Researcher: The target is a ClpX-type ZB domain-containing protein from Planctomycetota.

Target sequence: MFRPGTDEVNVQYEDVLCNFCHQPWDPDDPSRPLIEGHHGSHLCGECLSLAYQAIVHEGQNLRVEGLPCSMCLEQRDDECWRSAEFPDVCLCRRCIKQGATALEKDKEYTWKRPVSANAPASAPAIDHDEESDDDSDSCSV

Starting minibinder: NLERKFIAFLNSLPEDSSSRKLFQNQLREIRELPGEEREEALELLYRRMRHFPFPDENIHFFFFIN

In silico complex, binder last:
Amino acid sequence: MFRPGTDEVNVQYEDVLCNFCHQPWDPDDPSRPLIEGHHGSHLCGECLSLAYQAIVHEGQNLRVEGLPCSMCLEQRDDECWRSAEFPDVCLCRRCIKQGATALEKDKEYTWKRPVSANAPASAPAIDHDEESDDDSDSCSV
Amino acid sequence: NLERKFIAFLNSLPEDSSSRKLFQNQLREIRELPGEEREEALELLYRRMRHFPFPDENIHFFFFIN
């Protein structure tokens, strides 16, 4: 989004804000890039990380009927994340994943895809998989 | 060649794109600078655009930005 009162023929860097936290874009900070969506919507890397953690790893869903995704303007069945500070804007799971993929492909960004706190990357055996299928442990027989 | 790709990229964006408006304004101001100062400002503008997603990464992201 543009800062309120922006002259759209004289846009400056400090006029360009993330829709989800309202922080201005810092063009010299590759750790917090801005992704542009439809109609000049913006998502910064910090908010993308929060949304990714909440939707992809924690399985949250704050979807509100009648509130389309601010980035793609679609109202799909996808889970949506909403900013705590600005609950009128939301970000759907599809846009979260597309944004993360785009930022990981470009070596100029130092942004990193969030990992789950219980990441299975090194596979501790997932104990609540079906686990325990039986107390077999008791096995006395 | 790099400047040409930059101008072509901006012209490929929708006219209501915030990125297009921002960088077109910056480029317009830079073009009024004298030669050496203009070249330095163009290098800085290009570097700053690298912290903004460009659609040359993939077609899905470019469409999504639009």

All structures and binding outcomes here are computed predictions, not measurements.

Is phenylalanine in place of the binder's Gln26 an improvement over this baseline?

Modeller: No, it's a predicted step backward. Gln26, in helix 2, rests against the target's Tyr13, while the variant has no reliable pose. The rigid ring may fit less well than a flexible polar chain.

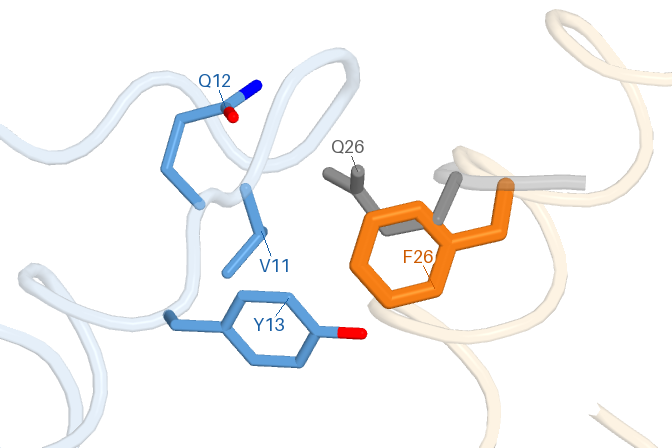
Phenylalanine (orange) in place of Gln26 (gray), with target residues Val11, Gln12 and Tyr13 in blue. Dashes in these pictures mark polar contacts in a single prediction; the text follows the consensus of the predictions, so the two can differ.

Researcher: How does proline in place of Leu45 affect complex formation?

Modeller: It's predicted to be disfavoured. Leu45 only grazes the target's Tyr13, yet the variant cannot be placed with confidence. Proline lacks a backbone amide hydrogen and probably disrupts helix 3.

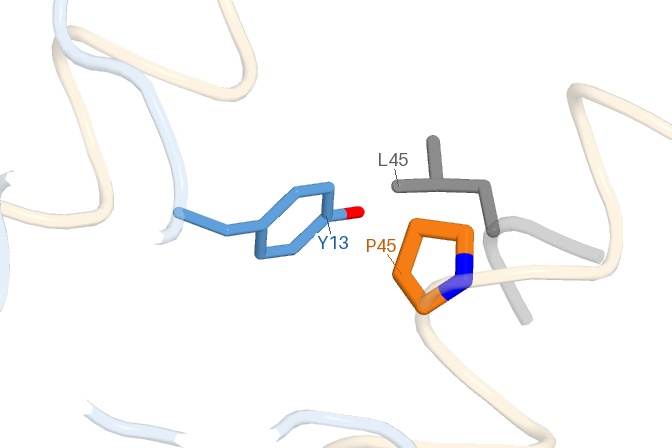
Proline in place of Leu45, overlaid on the baseline pose beside target Tyr13.

Researcher: What's glutamine in place of Glu29 likely to do to binding?

Modeller: Likely nothing. This helix 2 position goes from brushing the target's Asn10 and Gln12 to hydrogen bonding with Asn10. But the pose shifts, and the binder's Phe23 and Phe52 lose their packing against target Trp25, so gains and losses may cancel.

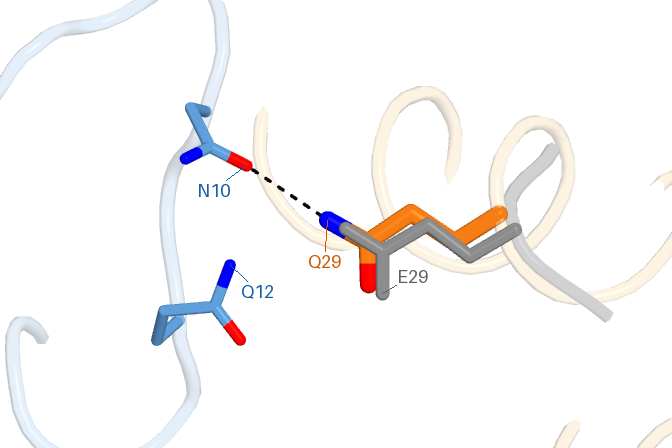
Glutamine in place of Glu29, with target Asn10 and Gln12.

Researcher: Tyrosine in place of Arg48, with arginine in place of His51, makes a better binder. Agree or disagree?

Modeller: Disagree; it's predicted to bind worse. In helix 3, Arg48 lies against the target's Tyr13 and Pro27 and forms a salt bridge with its Asp28, while His51 meets its Pro30. The variant has no dependable pose. Losing the charge pair could matter, but this trial cannot separate the replacements.

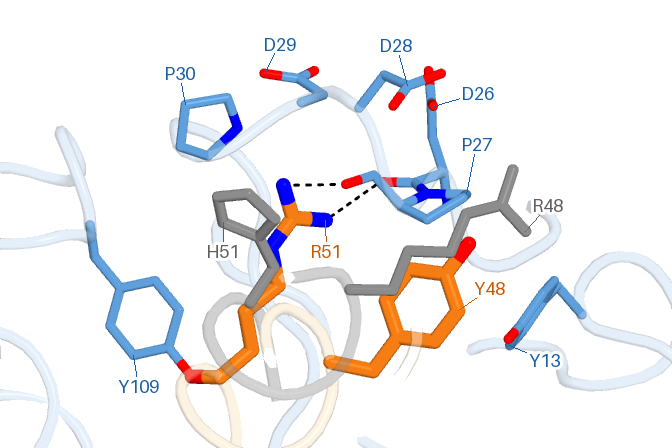
Tyrosine in place of Arg48 and arginine in place of His51, with target Tyr13, Pro27, Asp28 and Pro30.

Researcher: Would you expect tyrosine in place of Phe52 to help engage the target?

Modeller: No, modelled engagement seems unaffected. Either ring on strand 1 sits against the target's Trp25. In a shifted pose, tyrosine also meets target Glu36 and trades a backbone hydrogen bond to target Tyr109 for a bond to its His42, apparently an even exchange.

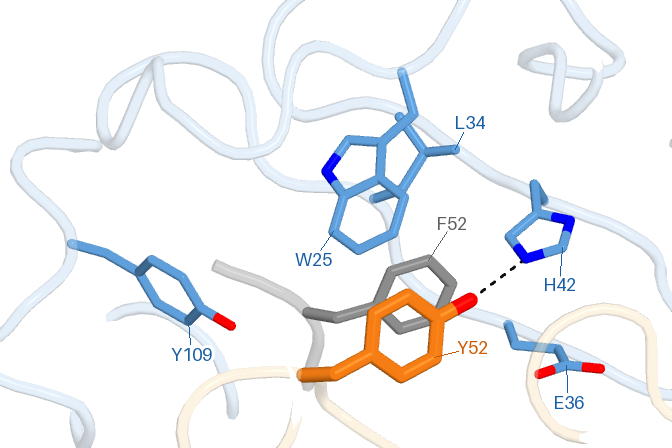
Tyrosine in place of Phe52, with target Trp25, Glu36, His42 and Tyr109.

Researcher: What's the likely effect of glutamate in place of Asp16?

Modeller: Likely no real change, though the pose moves. This loop residue skims the target's His39 and Gly40 before, and only Gly40 after. The charge is kept, and the extra length seems to find no use.

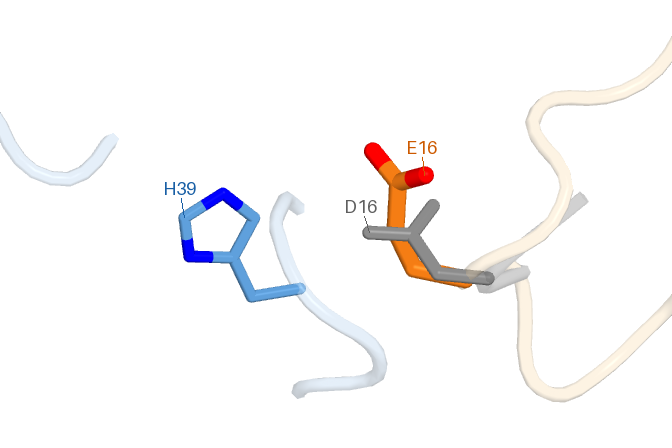
Glutamate in place of Asp16, with target His39.

Researcher: Is isoleucine in place of Arg50 an improvement?

Modeller: No, it's predicted to be on par. Helix 3 gives up a salt bridge to the target's Glu108, and isoleucine finds no lasting partner. New contacts between binder His51 and target Asp106 may compensate.

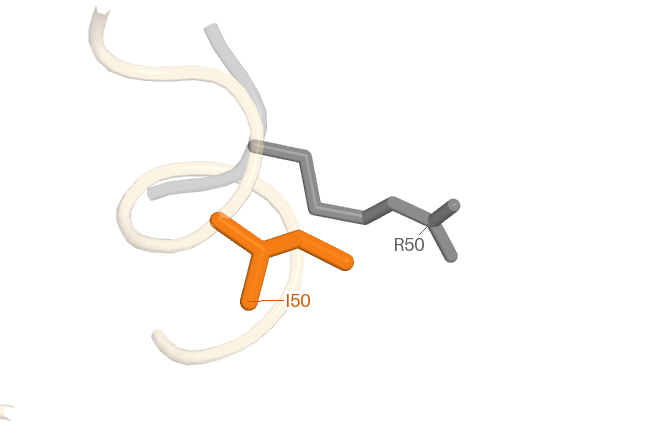
Isoleucine in place of Arg50, with the baseline overlaid on the new pose.

Researcher: Predict the outcome of valine in place of Arg48.

Modeller: Complex formation is predicted to be strongly disfavoured, and no convincing pose emerges. Short, neutral valine cannot pair with the target's Asp28 and probably cannot span its Tyr13 and Pro27. As a lone replacement, it points to Arg48 as an anchor.

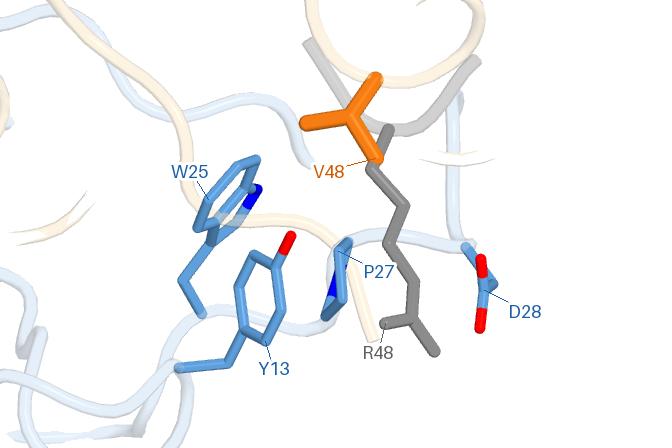
Valine in place of Arg48, overlaid on the baseline pose with target Tyr13, Trp25, Pro27 and Asp28.

Researcher: What are threonine in place of Arg28 and asparagine in place of Glu57 likely to do together?

Modeller: Likely nothing. On helix 2, Arg28's hydrogen bond to the backbone of target Val9 disappears, while loop position 57, previously unengaged, just reaches target Gln98. Neither contact appears decisive.

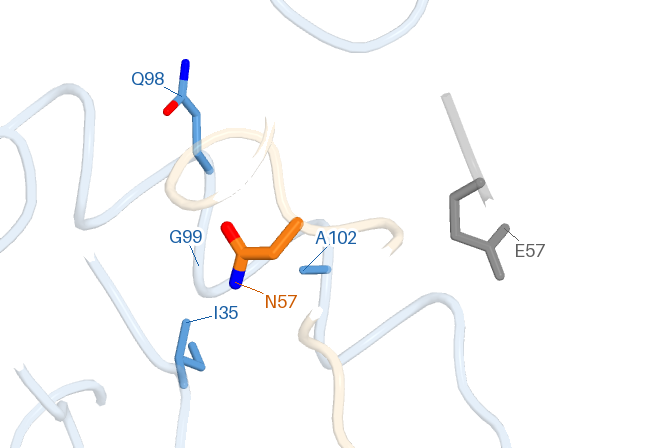
Asparagine in place of Glu57, with the baseline overlaid on the new pose near target Ile35 and Gln98.

Researcher: Serine in place of Leu22 beats the baseline. Agree or disagree?

Modeller: Disagree; predicted binding is far worse. From helix 2, Leu22 nestles among the target's Val11, Gln12, Tyr13, Val16 and Trp25. Small, polar serine presumably leaves that largely hydrophobic patch unfilled, and the variant's placement becomes uncertain.

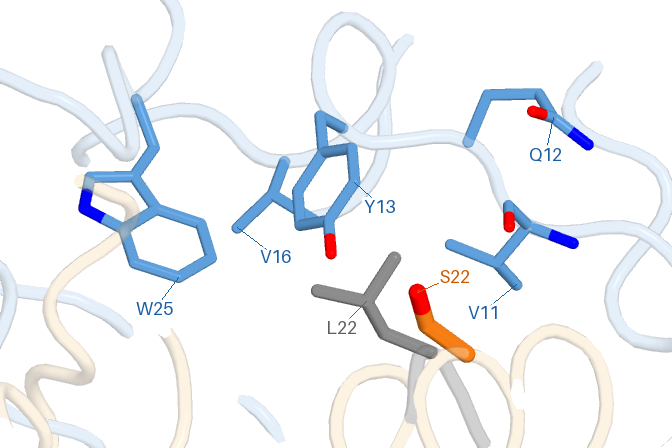
Serine in place of Leu22, overlaid on the baseline pose with target Val11, Tyr13, Val16 and Trp25.

Researcher: Would you expect tyrosine in place of Phe61 to help?

Modeller: No, predicted engagement stays about level. Phe61, on strand 2, has no consistent target contact in the baseline. Tyrosine grazes the target's Glu36, Gly37 and His38, probably too lightly to matter.

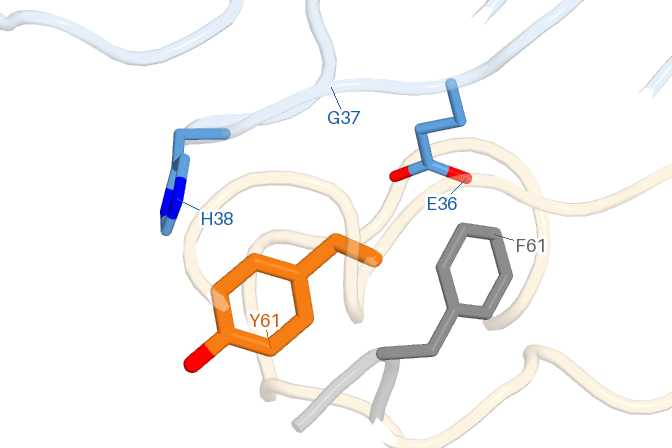
Tyrosine in place of Phe61, with the baseline overlaid on the new pose near target Glu36, Gly37 and His38.

Researcher: What's the likely effect of glutamine in place of Leu22?

Modeller: A predicted loss in binding, with no trustworthy pose. Glutamine is nearer leucine's size than serine is, which may explain the smaller penalty, but its polar amide seems ill suited to the target's Val11, Val16 and Trp25.

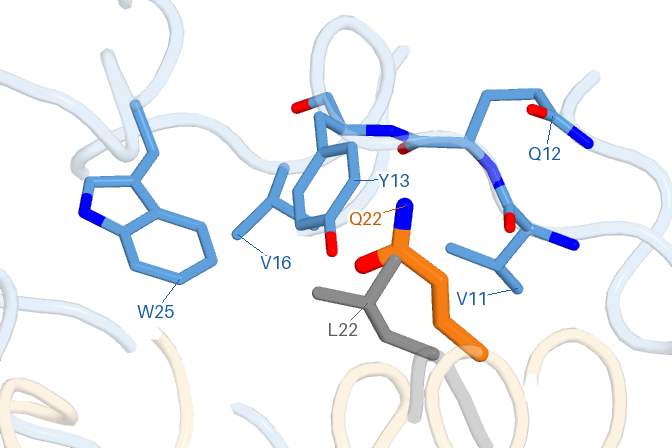
Glutamine in place of Leu22, overlaid on the baseline pose with target Val11, Tyr13, Val16 and Trp25.

Researcher: Is threonine in place of Leu22, with valine in place of Gln26, an improvement?

Modeller: No, it's a predicted step backward, and the binding arrangement is unresolved. These short, branched side chains may cover the target's Tyr13 region poorly, and both tend to suit helices less well. Neither can be blamed alone.

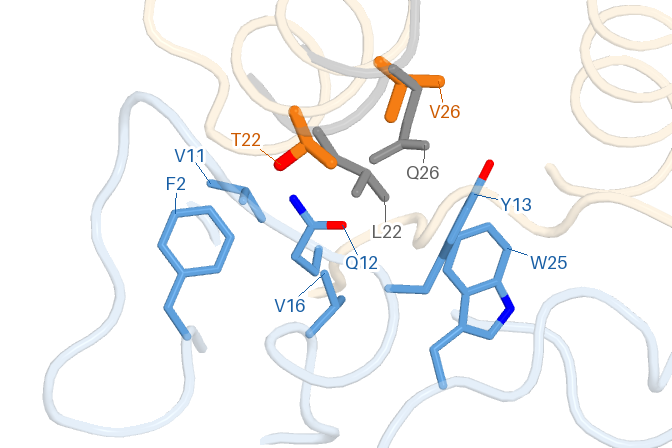
Threonine in place of Leu22 and valine in place of Gln26, overlaid on the baseline pose with target Val11, Tyr13 and Trp25.

Researcher: Predict the outcome of glutamine in place of Asn66.

Modeller: It's predicted to leave complex formation unaffected. Neither amide holds a target contact from the binder's C-terminal loop. The starting design is still the baseline.

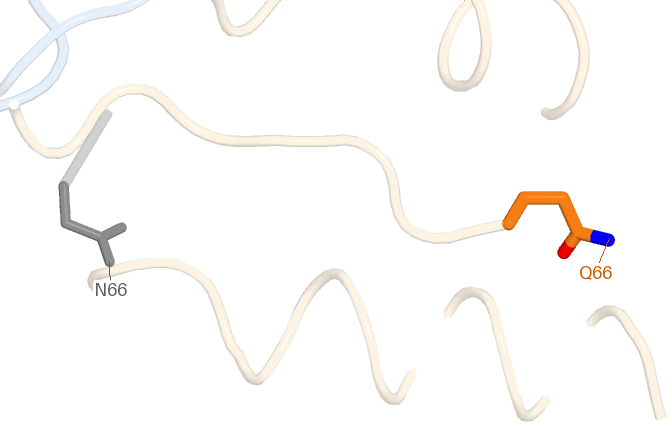
Glutamine in place of Asn66, with the baseline overlaid on the new pose.

Researcher: What's histidine in place of Asn25 likely to do to binding?

Modeller: It's predicted to enhance it greatly, so this becomes the baseline. Asn25, on helix 2, leans on the target's Asn10 and hydrogen bonds to its Val11 backbone. Histidine packs against both and hydrogen bonds to target Asn10 and Gln12, suggesting that a polar ring suits this loop.

The pose also shifts: binder Arg50 switches its salt bridge from target Glu108 to Asp106, and binder Asp16 bonds to target His39. That Asp16 bond also appears in neutral trials, so it is unlikely to explain the gain.

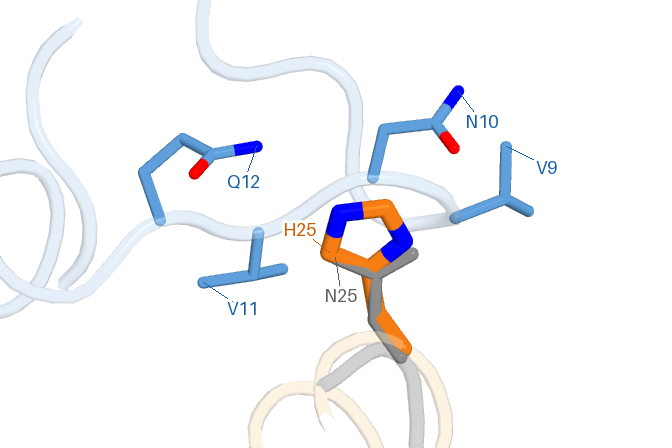
Histidine in place of Asn25, with target Val9, Asn10, Val11 and Gln12.

Researcher: Valine in place of Pro53, with glycine in place of Ile59, improves on that baseline. Agree or disagree?

Modeller: Agree, it's predicted to bind better, and both carry forward. In the His25 baseline, Pro53 on strand 1 has no stable target contact. Valine pairs backbone to backbone with the target's Leu34 and Glu36 and packs against its Ile35 and Tyr109. The pose adjusts, and binder His51 also pairs with target Leu34.

On strand 2, position 59 merely trades a light touch on target Gln98 for one on His38. Restoring the backbone amide hydrogen that proline lacks plausibly helps strand pairing, but the trial isolates neither replacement.

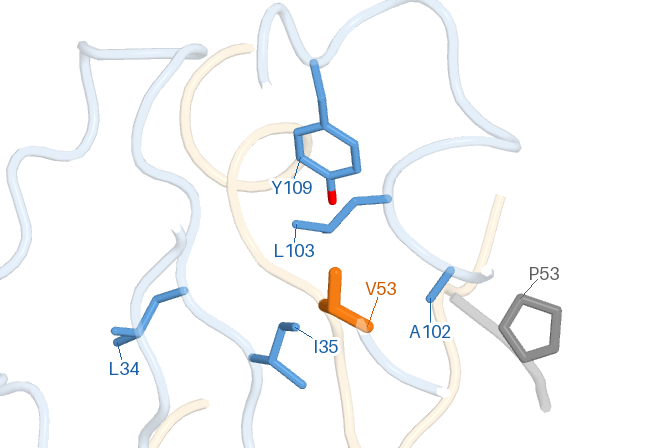
Valine in place of Pro53, with the previous baseline overlaid on the new pose near target Leu34, Ile35 and Tyr109.

Researcher: Would you expect glutamate in place of Arg31 to help?

Modeller: Yes, it's expected to help, and it joins the baseline. Neither residue at this helix 2 position keeps hold of the target, so the contacts don't explain the gain.

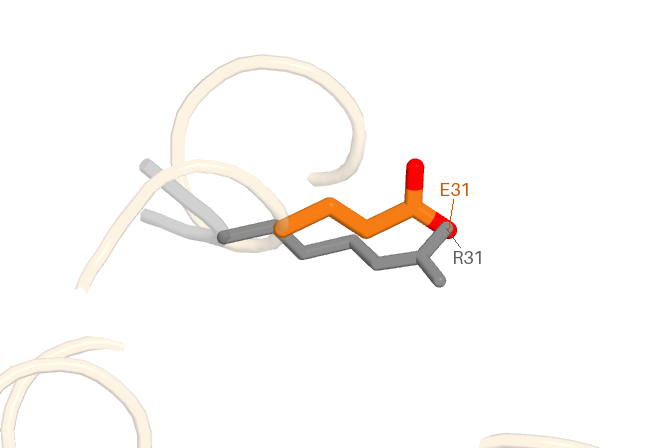
Glutamate in place of Arg31, with no target residue close enough to show.

Researcher: What's the likely effect of isoleucine in place of Phe23, with tyrosine in place of Gln26?

Modeller: A predicted loss in binding, so the baseline stands. On helix 2, Tyr26 still meets the target's Tyr13 and adds its Gln12, but the hydrogen bond moves from the target's Val11 backbone to that of Tyr13. Binder positions 22 and 23 both lose target Trp25, and His25 loses its bond to target Gln12. New contacts, including binder Met49 against Trp25, apparently don't compensate. Either replacement could be responsible.

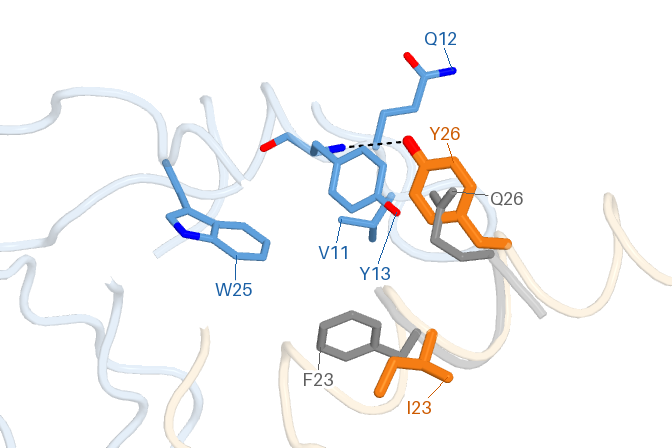
Isoleucine in place of Phe23 and tyrosine in place of Gln26, with target Val11, Gln12, Tyr13 and Trp25.

Researcher: Which design ranks best overall?

Modeller: The one carrying His25, Glu31, Val53 and Gly59. It is predicted to bind far better than the start, with a confidently modelled interface.

Its sequence: NLERKFIAFLNSLPEDSSSRKLFQHQLREIEELPGEEREEALELLYRRMRHFVFPDENGHFFFFIN

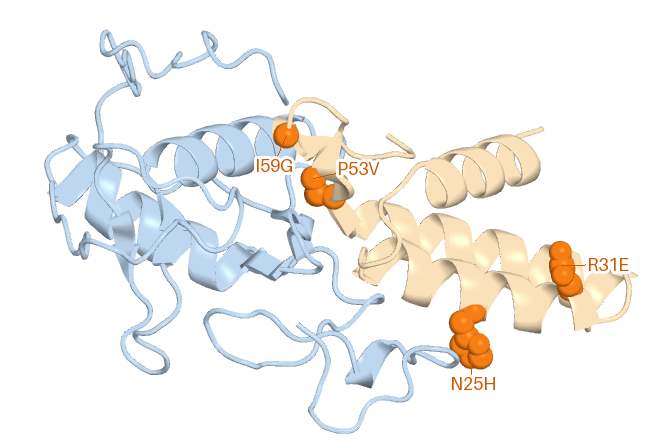
The final complex, with the target pale blue, the binder pale orange and side chains that differ from the start as orange spheres.

Researcher: What does this target want from a binder?

Modeller: The predictions favour hydrophobic leucine at binder position 22, against the target's Val11, Tyr13, Val16 and Trp25, and long, positive arginine at 48, reaching its Asp28. Along the target's Asn10 to Tyr13, they favour histidine's polar ring at 25 and flexible glutamine at 26. Aromatic residues at 23 and 52 cover target Trp25, with tyrosine tolerated at 52. The binder's serines 17 to 19 hydrogen bond to target Glu36, though no trial tests them.

They also favour strand-pairing valine at 53 together with glycine at 59, and glutamate at 31 for reasons unclear. The replacements at 16, 29, 50, 61 and 66 make little difference. The predictions argue against small or polar residues at 22, valine at 48, proline within helix 3 and, probably, aromatic rings at 26.